Q: The target is a YdhG-like domain-containing protein from Pseudomonadota: MPSSFAPKDHESFFQAASPEVRLRLEAIQALVERKVPGAERCVSYGMPAFRLGKVFFYFAAFKKHIGIYPPLKEPDALVGELAAFRGPKGNLSFPHGEPLNLELIGRVAEALANQYQRHV

The starting design is a 63-residue minibinder: DKEVRKLLLDTKEKYGFKTYSQVLVFLREEFKKNYSPDEAEELTIAVLDYFFANIEEFEKLDQ

Co-folded model of the target and the binder:
Amino acid sequence: MPSSFAPKDHESFFQAASPEVRLRLEAIQALVERKVPGAERCVSYGMPAFRLGKVFFYFAAFKKHIGIYPPLKEPDALVGELAAFRGPKGNLSFPHGEPLNLELIGRVAEALANQYQRHV
Amino acid sequence: DKEVRKLLLDTKEKYGFKTYSQVLVFLREEFKKNYSPDEAEELTIAVLDYFFANIEEFEKLDQ
């Protein structure tokens, strides 16, 4: 079964997830749209993502966790708050067995969006 | 990390991909073909973690 052509949209990607994981993915999707007005859904690097011209936020479901990319490098206070979810390379992991911290994820999405908008 | 970087660069060159988006999608599918589901996912995560930690470099290479 090839998925070599990556899902065309978020819904195609979400349909491959279990019902419980799909609900988490949908919650993140809705959260980003609410926190970052004007963010557009897209698929980049074979993953559901959001752009404001440039792609700023990527998320994907894995067997045991949801990954969020790219690493957030600033502000230091927020990076510090992410310590429990931050892997050795700075990408974020939110285990399925734990409550999803949507408040924190929303702040990550805002911070990533602000970095990429200011660059223009 | 040196091994993941080499894999990304060599794959792009070997198959003539225009972008690293194509490389990442290709590698994910190749892992699924050649490894167990758990191993394929572990390999995919390792590649994605490295790639996104260095995404600025790869964006420049895609020019």

Where do they meet?

A: The structures and the effect of every sequence change are inferred from predictions, not measured. The binder's helix 2 lies against target Tyr45 and Gly46. Its helix 3 covers a largely hydrophobic patch formed by target Met47, Tyr58, Phe62, Tyr69 and Pro70, while acidic side chains pair with target Lys54, Lys63 and Lys89. Each step makes substitutions in the reference, the best binder so far, and is compared with it.

Q: Do D1K, V25M and E59H reduce the binder's hold on the target?

A: Yes, the predicted hold is reduced, so the start remains the reference. Binder Asp1 and Glu59 form salt bridges with target Lys89 and Lys54, and both disappear. His59's new hydrogen bond to target Tyr45 apparently cannot compensate, and Met25 only grazes target Ala6, where valine packed.

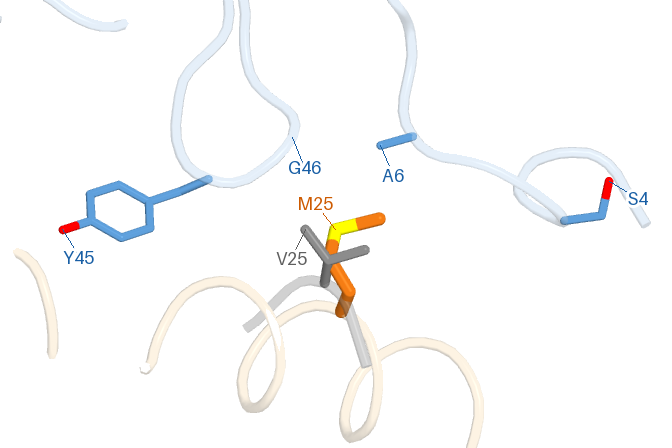
V25M beside target Ser4, Ala6, Tyr45 and Gly46, with the old side chain gray, the new one orange and target residues blue. In every panel, a dashed line is a polar contact in that particular model; the description keeps to bonds found in a majority of the models.

Q: Do E41L, L48F and E59S improve affinity?

A: No, predicted affinity drops. In helix 3, Leu48 reaches target Met47, Phe62 and Tyr69, whereas phenylalanine keeps only the methionine, suggesting a poorer fit. The binder also loses Glu41's hydrogen bond to the backbone of target Lys63, and Glu59's salt bridge.

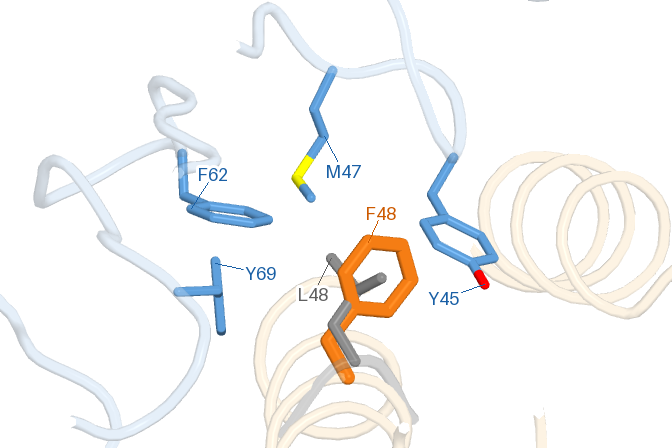
L48F among target Tyr45, Met47, Phe62 and Tyr69.

Q: How do E41R, F52V and A53G alter the interaction?

A: The predicted interaction is greatly diminished, with no reliable placement of the binder. In the reference, Phe52 spans target Tyr45, Met47, Tyr58, Tyr69 and Pro70. Valine is probably too short for that, and glycine may loosen helix 3, but the effects cannot be separated.

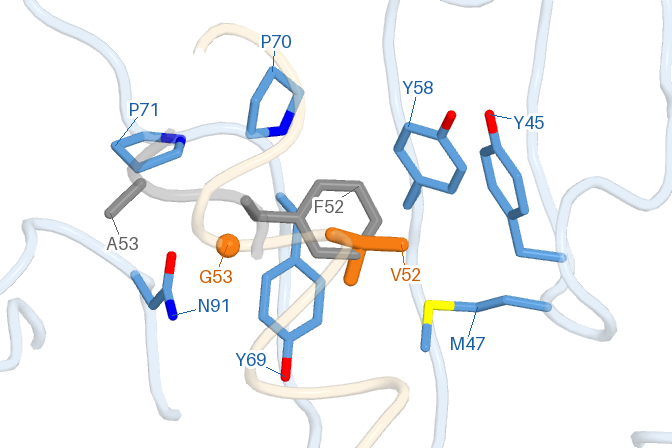
F52V and A53G with target Tyr45, Met47, Tyr58, Tyr69 and Pro70.

Q: Do S21V, E41D and I55K leave affinity intact?

A: No, computed affinity drops sharply. Val21 lacks the serine's hydrogen bond to the backbone of target Tyr45. Lys55 lies against that tyrosine instead of target Tyr58, and binder Glu59 loses its salt bridge. Asp41 keeps the glutamate's contacts, making it a less obvious cause.

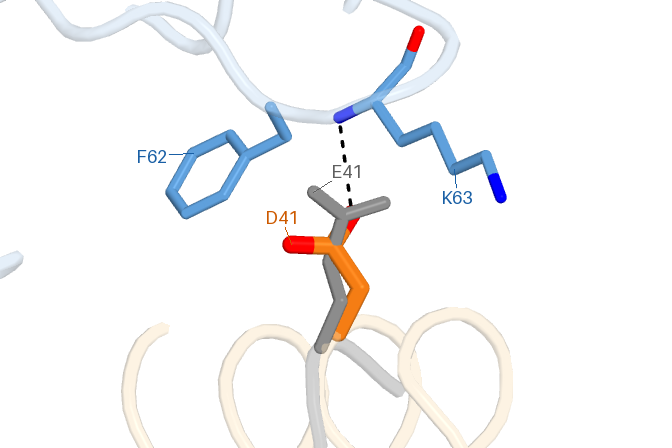
E41D next to target Phe62 and Lys63.

Q: Which way does affinity move with K32D, E41F and F52M?

A: It stays about level in the prediction, and the reference is kept. Met52 retains target Met47, Tyr58 and Tyr69, so a flexible hydrophobic chain may partly replace the ring. Phe41 loses a hydrogen bond but adds packing with target His65, while Asp32 has no lasting contact. Gains and losses may cancel.

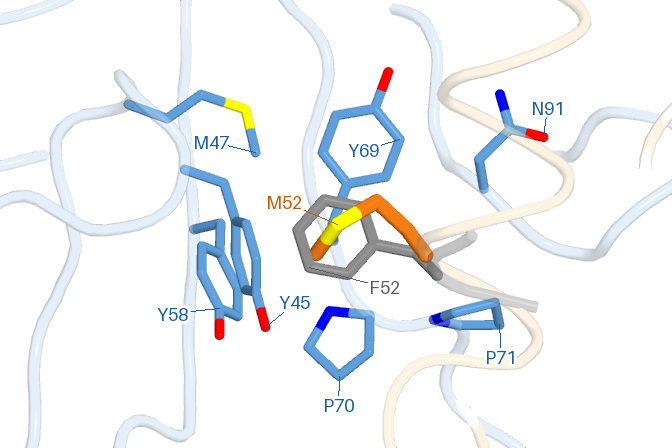
F52M with target Tyr45, Met47, Tyr58, Tyr69 and Pro70.

Q: Are S21D, R28Q and E29K favourable for binding?

A: Yes, they are predicted to be favourable, and this becomes the reference. All lie in helix 2. Asp21 keeps the hydrogen bond to the backbone of target Tyr45, and Gln28 now bonds there too, where arginine bonded to target Gly46. Lys29 gives up the glutamate's contact with target Ser3. Two polar anchors may suit this loop's exposed backbone, though no substitution is tested alone.

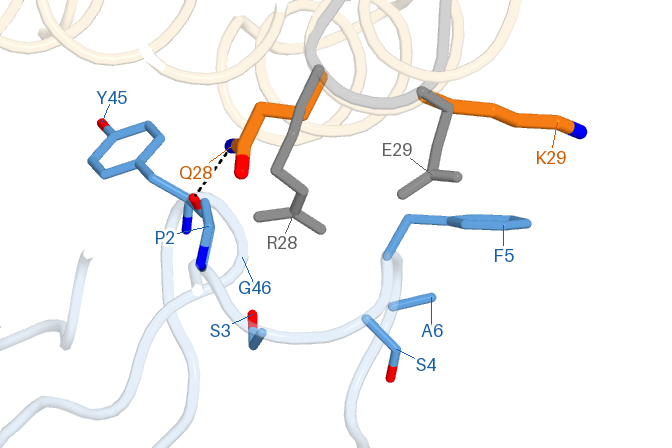
R28Q and E29K near target Ser3, Tyr45 and Gly46.

Q: Do Y20D, L48P and F52Y weaken the hold?

A: Yes, the modelled hold is far weaker, and no dependable complex emerges. Proline probably disrupts helix 3 just where Leu48 meets target Met47, Phe62 and Tyr69, although the other substitutions may contribute.

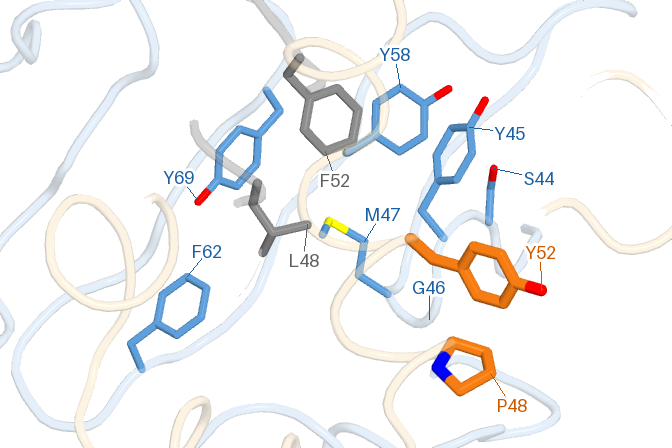
F52Y and L48P laid onto the reference pose, near target Met47, Tyr58, Phe62 and Tyr69.

Q: Does affinity improve with L24K, K32I and F52Y?

A: No, predicted affinity falls steeply, and the binder's position is uncertain. Lys24 puts a charge where leucine rested against target Tyr45, and Tyr52 adds a hydroxyl at the hydrophobic patch. Either group could be costly to bury.

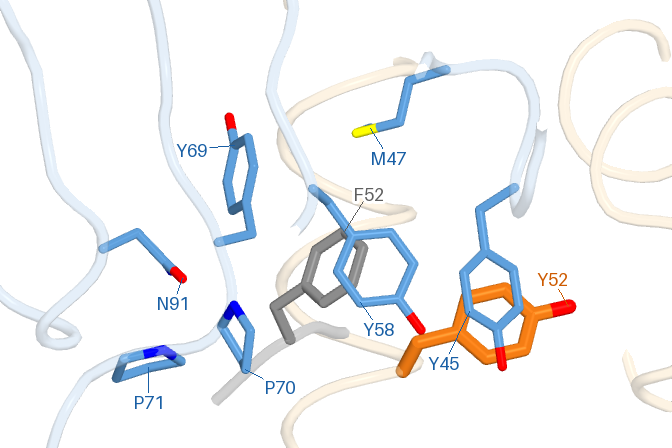
F52Y laid onto the reference pose, among target Tyr45, Met47, Tyr58 and Tyr69.

Q: State how F52I and A53W alter the interaction.

A: The computed interaction is much diminished. Ile52 keeps target Tyr58, Tyr69 and Pro70 but loses target Tyr45 and Met47, perhaps for lack of reach. Trp53 adds a contact with target Pro71, yet binder Tyr50 and Ile55 lose packing, so its bulk may displace neighbours.

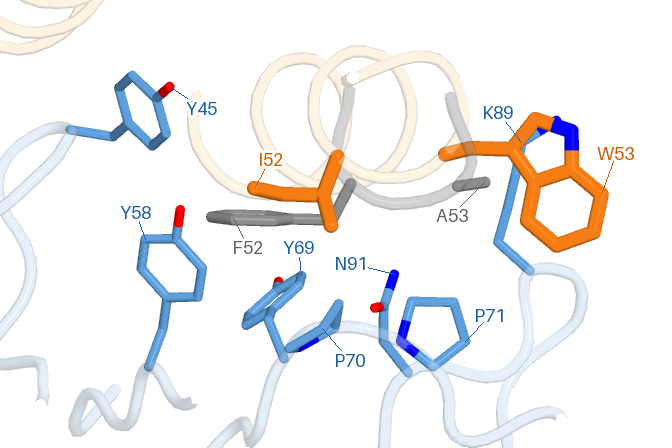
F52I and A53W with target Tyr58, Tyr69, Pro70, Pro71 and Lys89.

Q: Is affinity intact after D1N, Y20K and D49L?

A: No, expected affinity drops heavily, with no trustworthy structure to inspect. In the reference, Asp1 pairs with target Lys89, and Asp49's backbone bonds to target Asn91. Removing two acids near that lysine may be part of the cost.

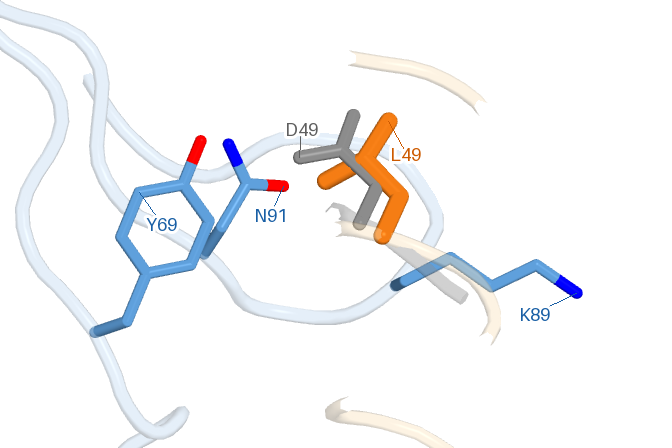
D49L beside target Tyr69, Lys89 and Asn91.

Q: In which direction do V25N and K29L move affinity?

A: Downward, in the prediction. Leu29 gains packing against target Ser3 and Ser4, and Asn25 stays as marginal as the valine. Binder Gln28, however, loses its hydrogen bond to target Tyr45, which may matter more.

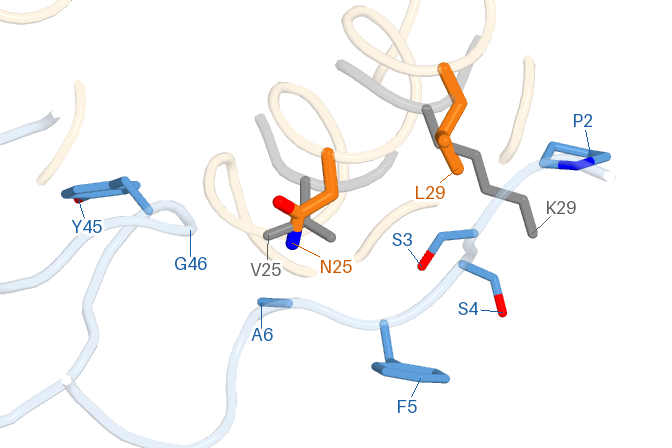
V25N and K29L near target Ser3, Ser4, Ala6 and Tyr45.

Q: Are L24W, K29I and Y50W favourable?

A: No, they are predicted to be strongly unfavourable. Trp24 keeps the packing against target Tyr45 and bonds to its backbone, but Gln28's bond there disappears, possibly through crowding. Trp50 only brushes target Lys89, where tyrosine packed, and position 29 still has no stable partner.

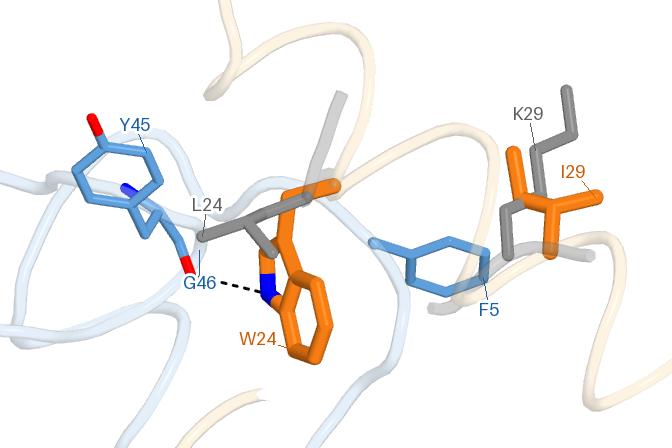
L24W and K29I with target Phe5, Tyr45 and Gly46.

Q: Do D21E, K29E and E41D reduce the hold?

A: Yes, the predicted hold is reduced. Glu21 and Asp41 preserve their predecessors' contacts and Glu29 skims target Ser4, so local contacts explain little. Elsewhere, despite some gains, binder Ile55 and Glu59 lose target Tyr58 and Lys54.

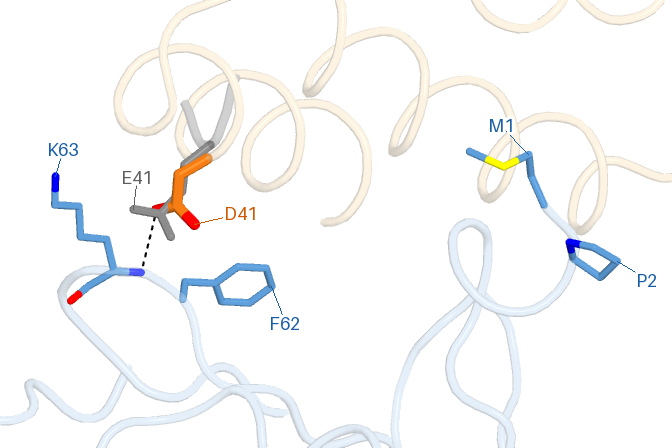
E41D with target Met1, Pro2, Phe62 and Lys63.

Q: Do K32S, E41V and D49N raise affinity?

A: No, modelled affinity is far lower. Val41 loses target Phe62 and Lys63, perhaps because its short, branched shape fits poorly. Asn49 rests against target Lys89 but lacks both the negative charge and the backbone bond to target Asn91. Ser32 loses only a faint contact.

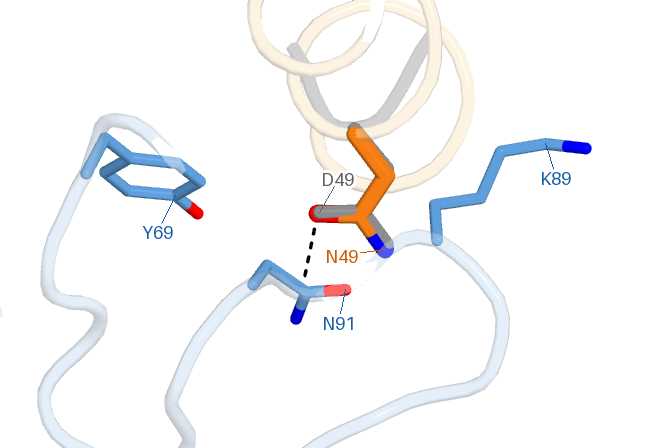
D49N beside target Tyr69, Lys89 and Asn91.

Q: What do Y20L, K32R and I45E do to the interaction?

A: The predicted interaction is diminished, and the contacts do not show why. Leu20 stays peripheral, Arg32 gains packing with target Ser3, and binder Glu45 keeps target Phe62 while bonding to target His65. Partly burying a charge in place of isoleucine may outweigh those gains.

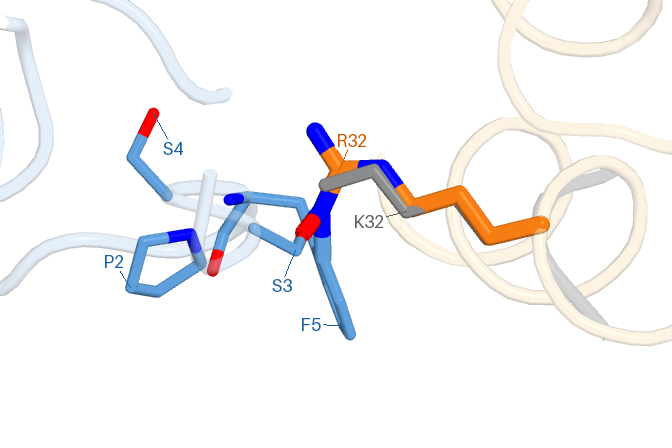
K32R near target Pro2, Ser3, Ser4 and Phe5.

Q: Do Y20F and L24I leave affinity unchanged?

A: No, predicted affinity increases, making this the reference. As before, position 20 grazes target Tyr45 and position 24 packs against it. Binder Glu59 gains a hydrogen bond to that tyrosine, while Ile55 leaves target Tyr58. These conservative helix 2 changes may together refine the fit around the ring.

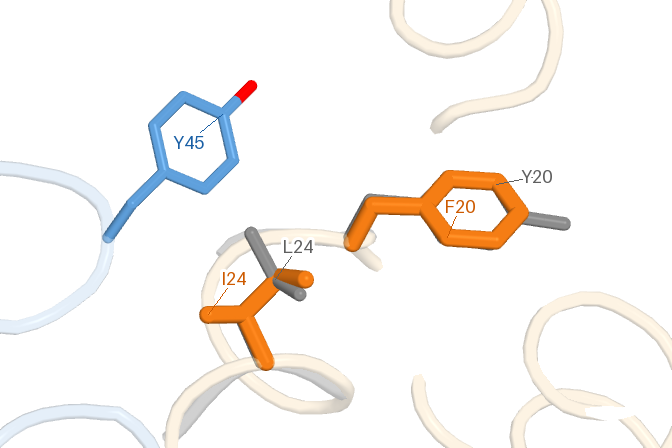
L24I and Y20F beside target Tyr45.

Q: Which way does affinity go with V4I, A46S and K60A?

A: Upward, by prediction, and this becomes the reference. Position 4 in helix 1 and positions 46 and 60 in helix 3 have no persistent target contact before or after. Contacts therefore do not explain the gain; an effect on the binder's own fold is possible.

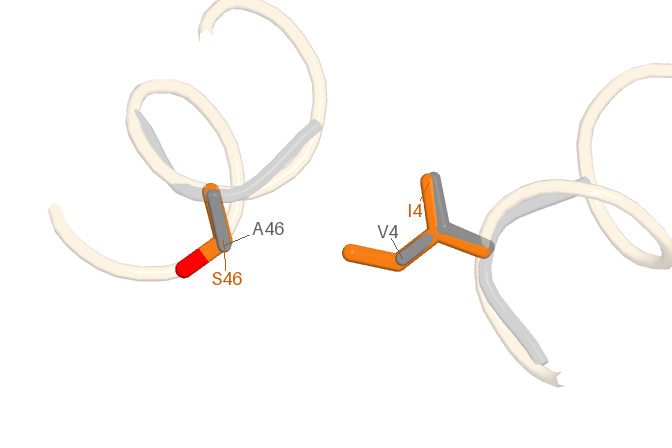
V4I and A46S, with no target residue close enough to draw.

Q: Do Q22W, V25I and D49L favour binding?

A: No, they are computed to be highly unfavourable, and the binder cannot be placed reliably. In the reference, positions 22 and 25 make little or no contact, whereas Asp49 meets target Lys89 and Asn91. That points toward D49L without isolating it.

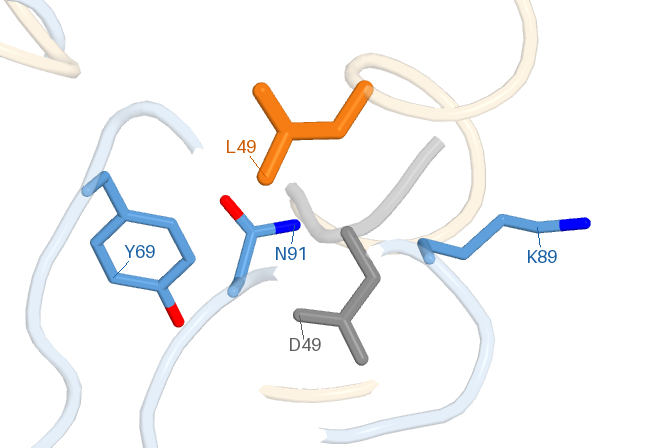
D49L laid onto the reference pose, near target Tyr69, Lys89 and Asn91.

Q: Do Q28N, D49L and E56K loosen the hold?

A: Yes, the predicted hold is much reduced. Asn28 seems too short for the glutamine's bond to target Tyr45, and binder Ile55 and Glu59 also lose that residue. Leu49 touches target Lys89 and Asn91 without the backbone hydrogen bond, and position 56 remains without a steady partner.

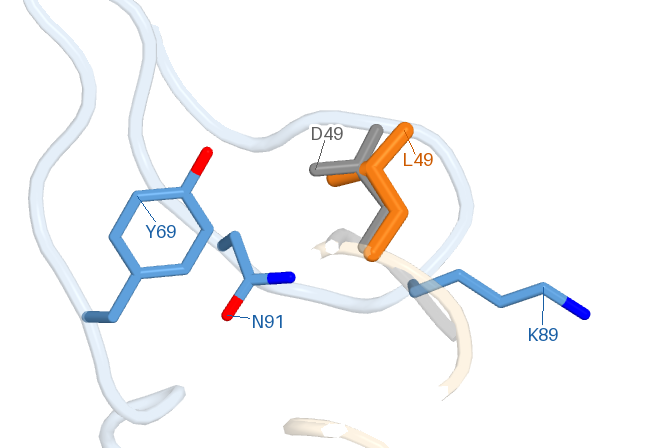
D49L with target Tyr69, Lys89 and Asn91.

Q: Which design is best overall?

A: The one carrying V4I, Y20F, S21D, L24I, R28Q, E29K, A46S and K60A. It is predicted to bind far better than the start, with a confidently modelled interface: DKEIRKLLLDTKEKYGFKTFDQVIVFLQKEFKKNYSPDEAEELTISVLDYFFANIEEFEALDQ

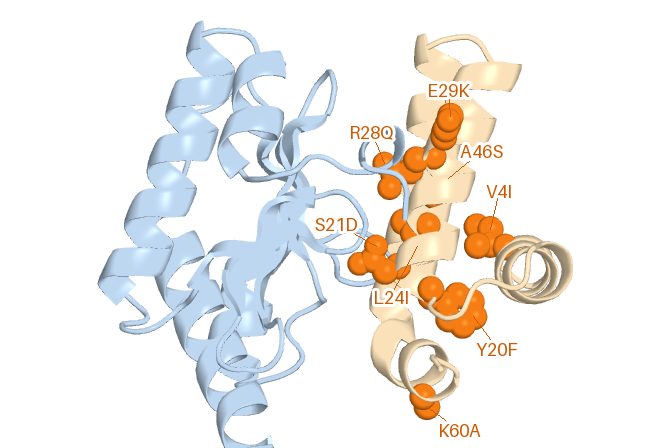
The final complex, with the target pale blue, the binder pale orange and side chains that differ from the start as orange spheres.

Q: What does this target want from a binder?

A: Every step combines substitutions, so single-position lessons are inferences. The predictions favour surrounding target Tyr45 with hydrophobic side chains, here binder Ile24, Phe51 and Ile55, and with hydrogen-bonding ones: Asp21 and Gln28 at its backbone, joined by Glu59.

Along helix 3, they favour Ile45, Leu48 and Phe52 over the hydrophobic patch, with Glu41 against target Phe62 and Lys63. Methionine at 52 and phenylalanine at 41 appear tolerated together. They also favour acids beside lysines: binder Asp1 and Asp49 at target Lys89, and binder Asp38 at target Lys63.

They disfavour designs that replace Asp49, put valine, isoleucine or tyrosine at 52, proline or phenylalanine at 48, lysine or tryptophan at 24, or glutamate at 45. New contacts at the edge seem a poor trade for the packing and hydrogen bonds at the centre.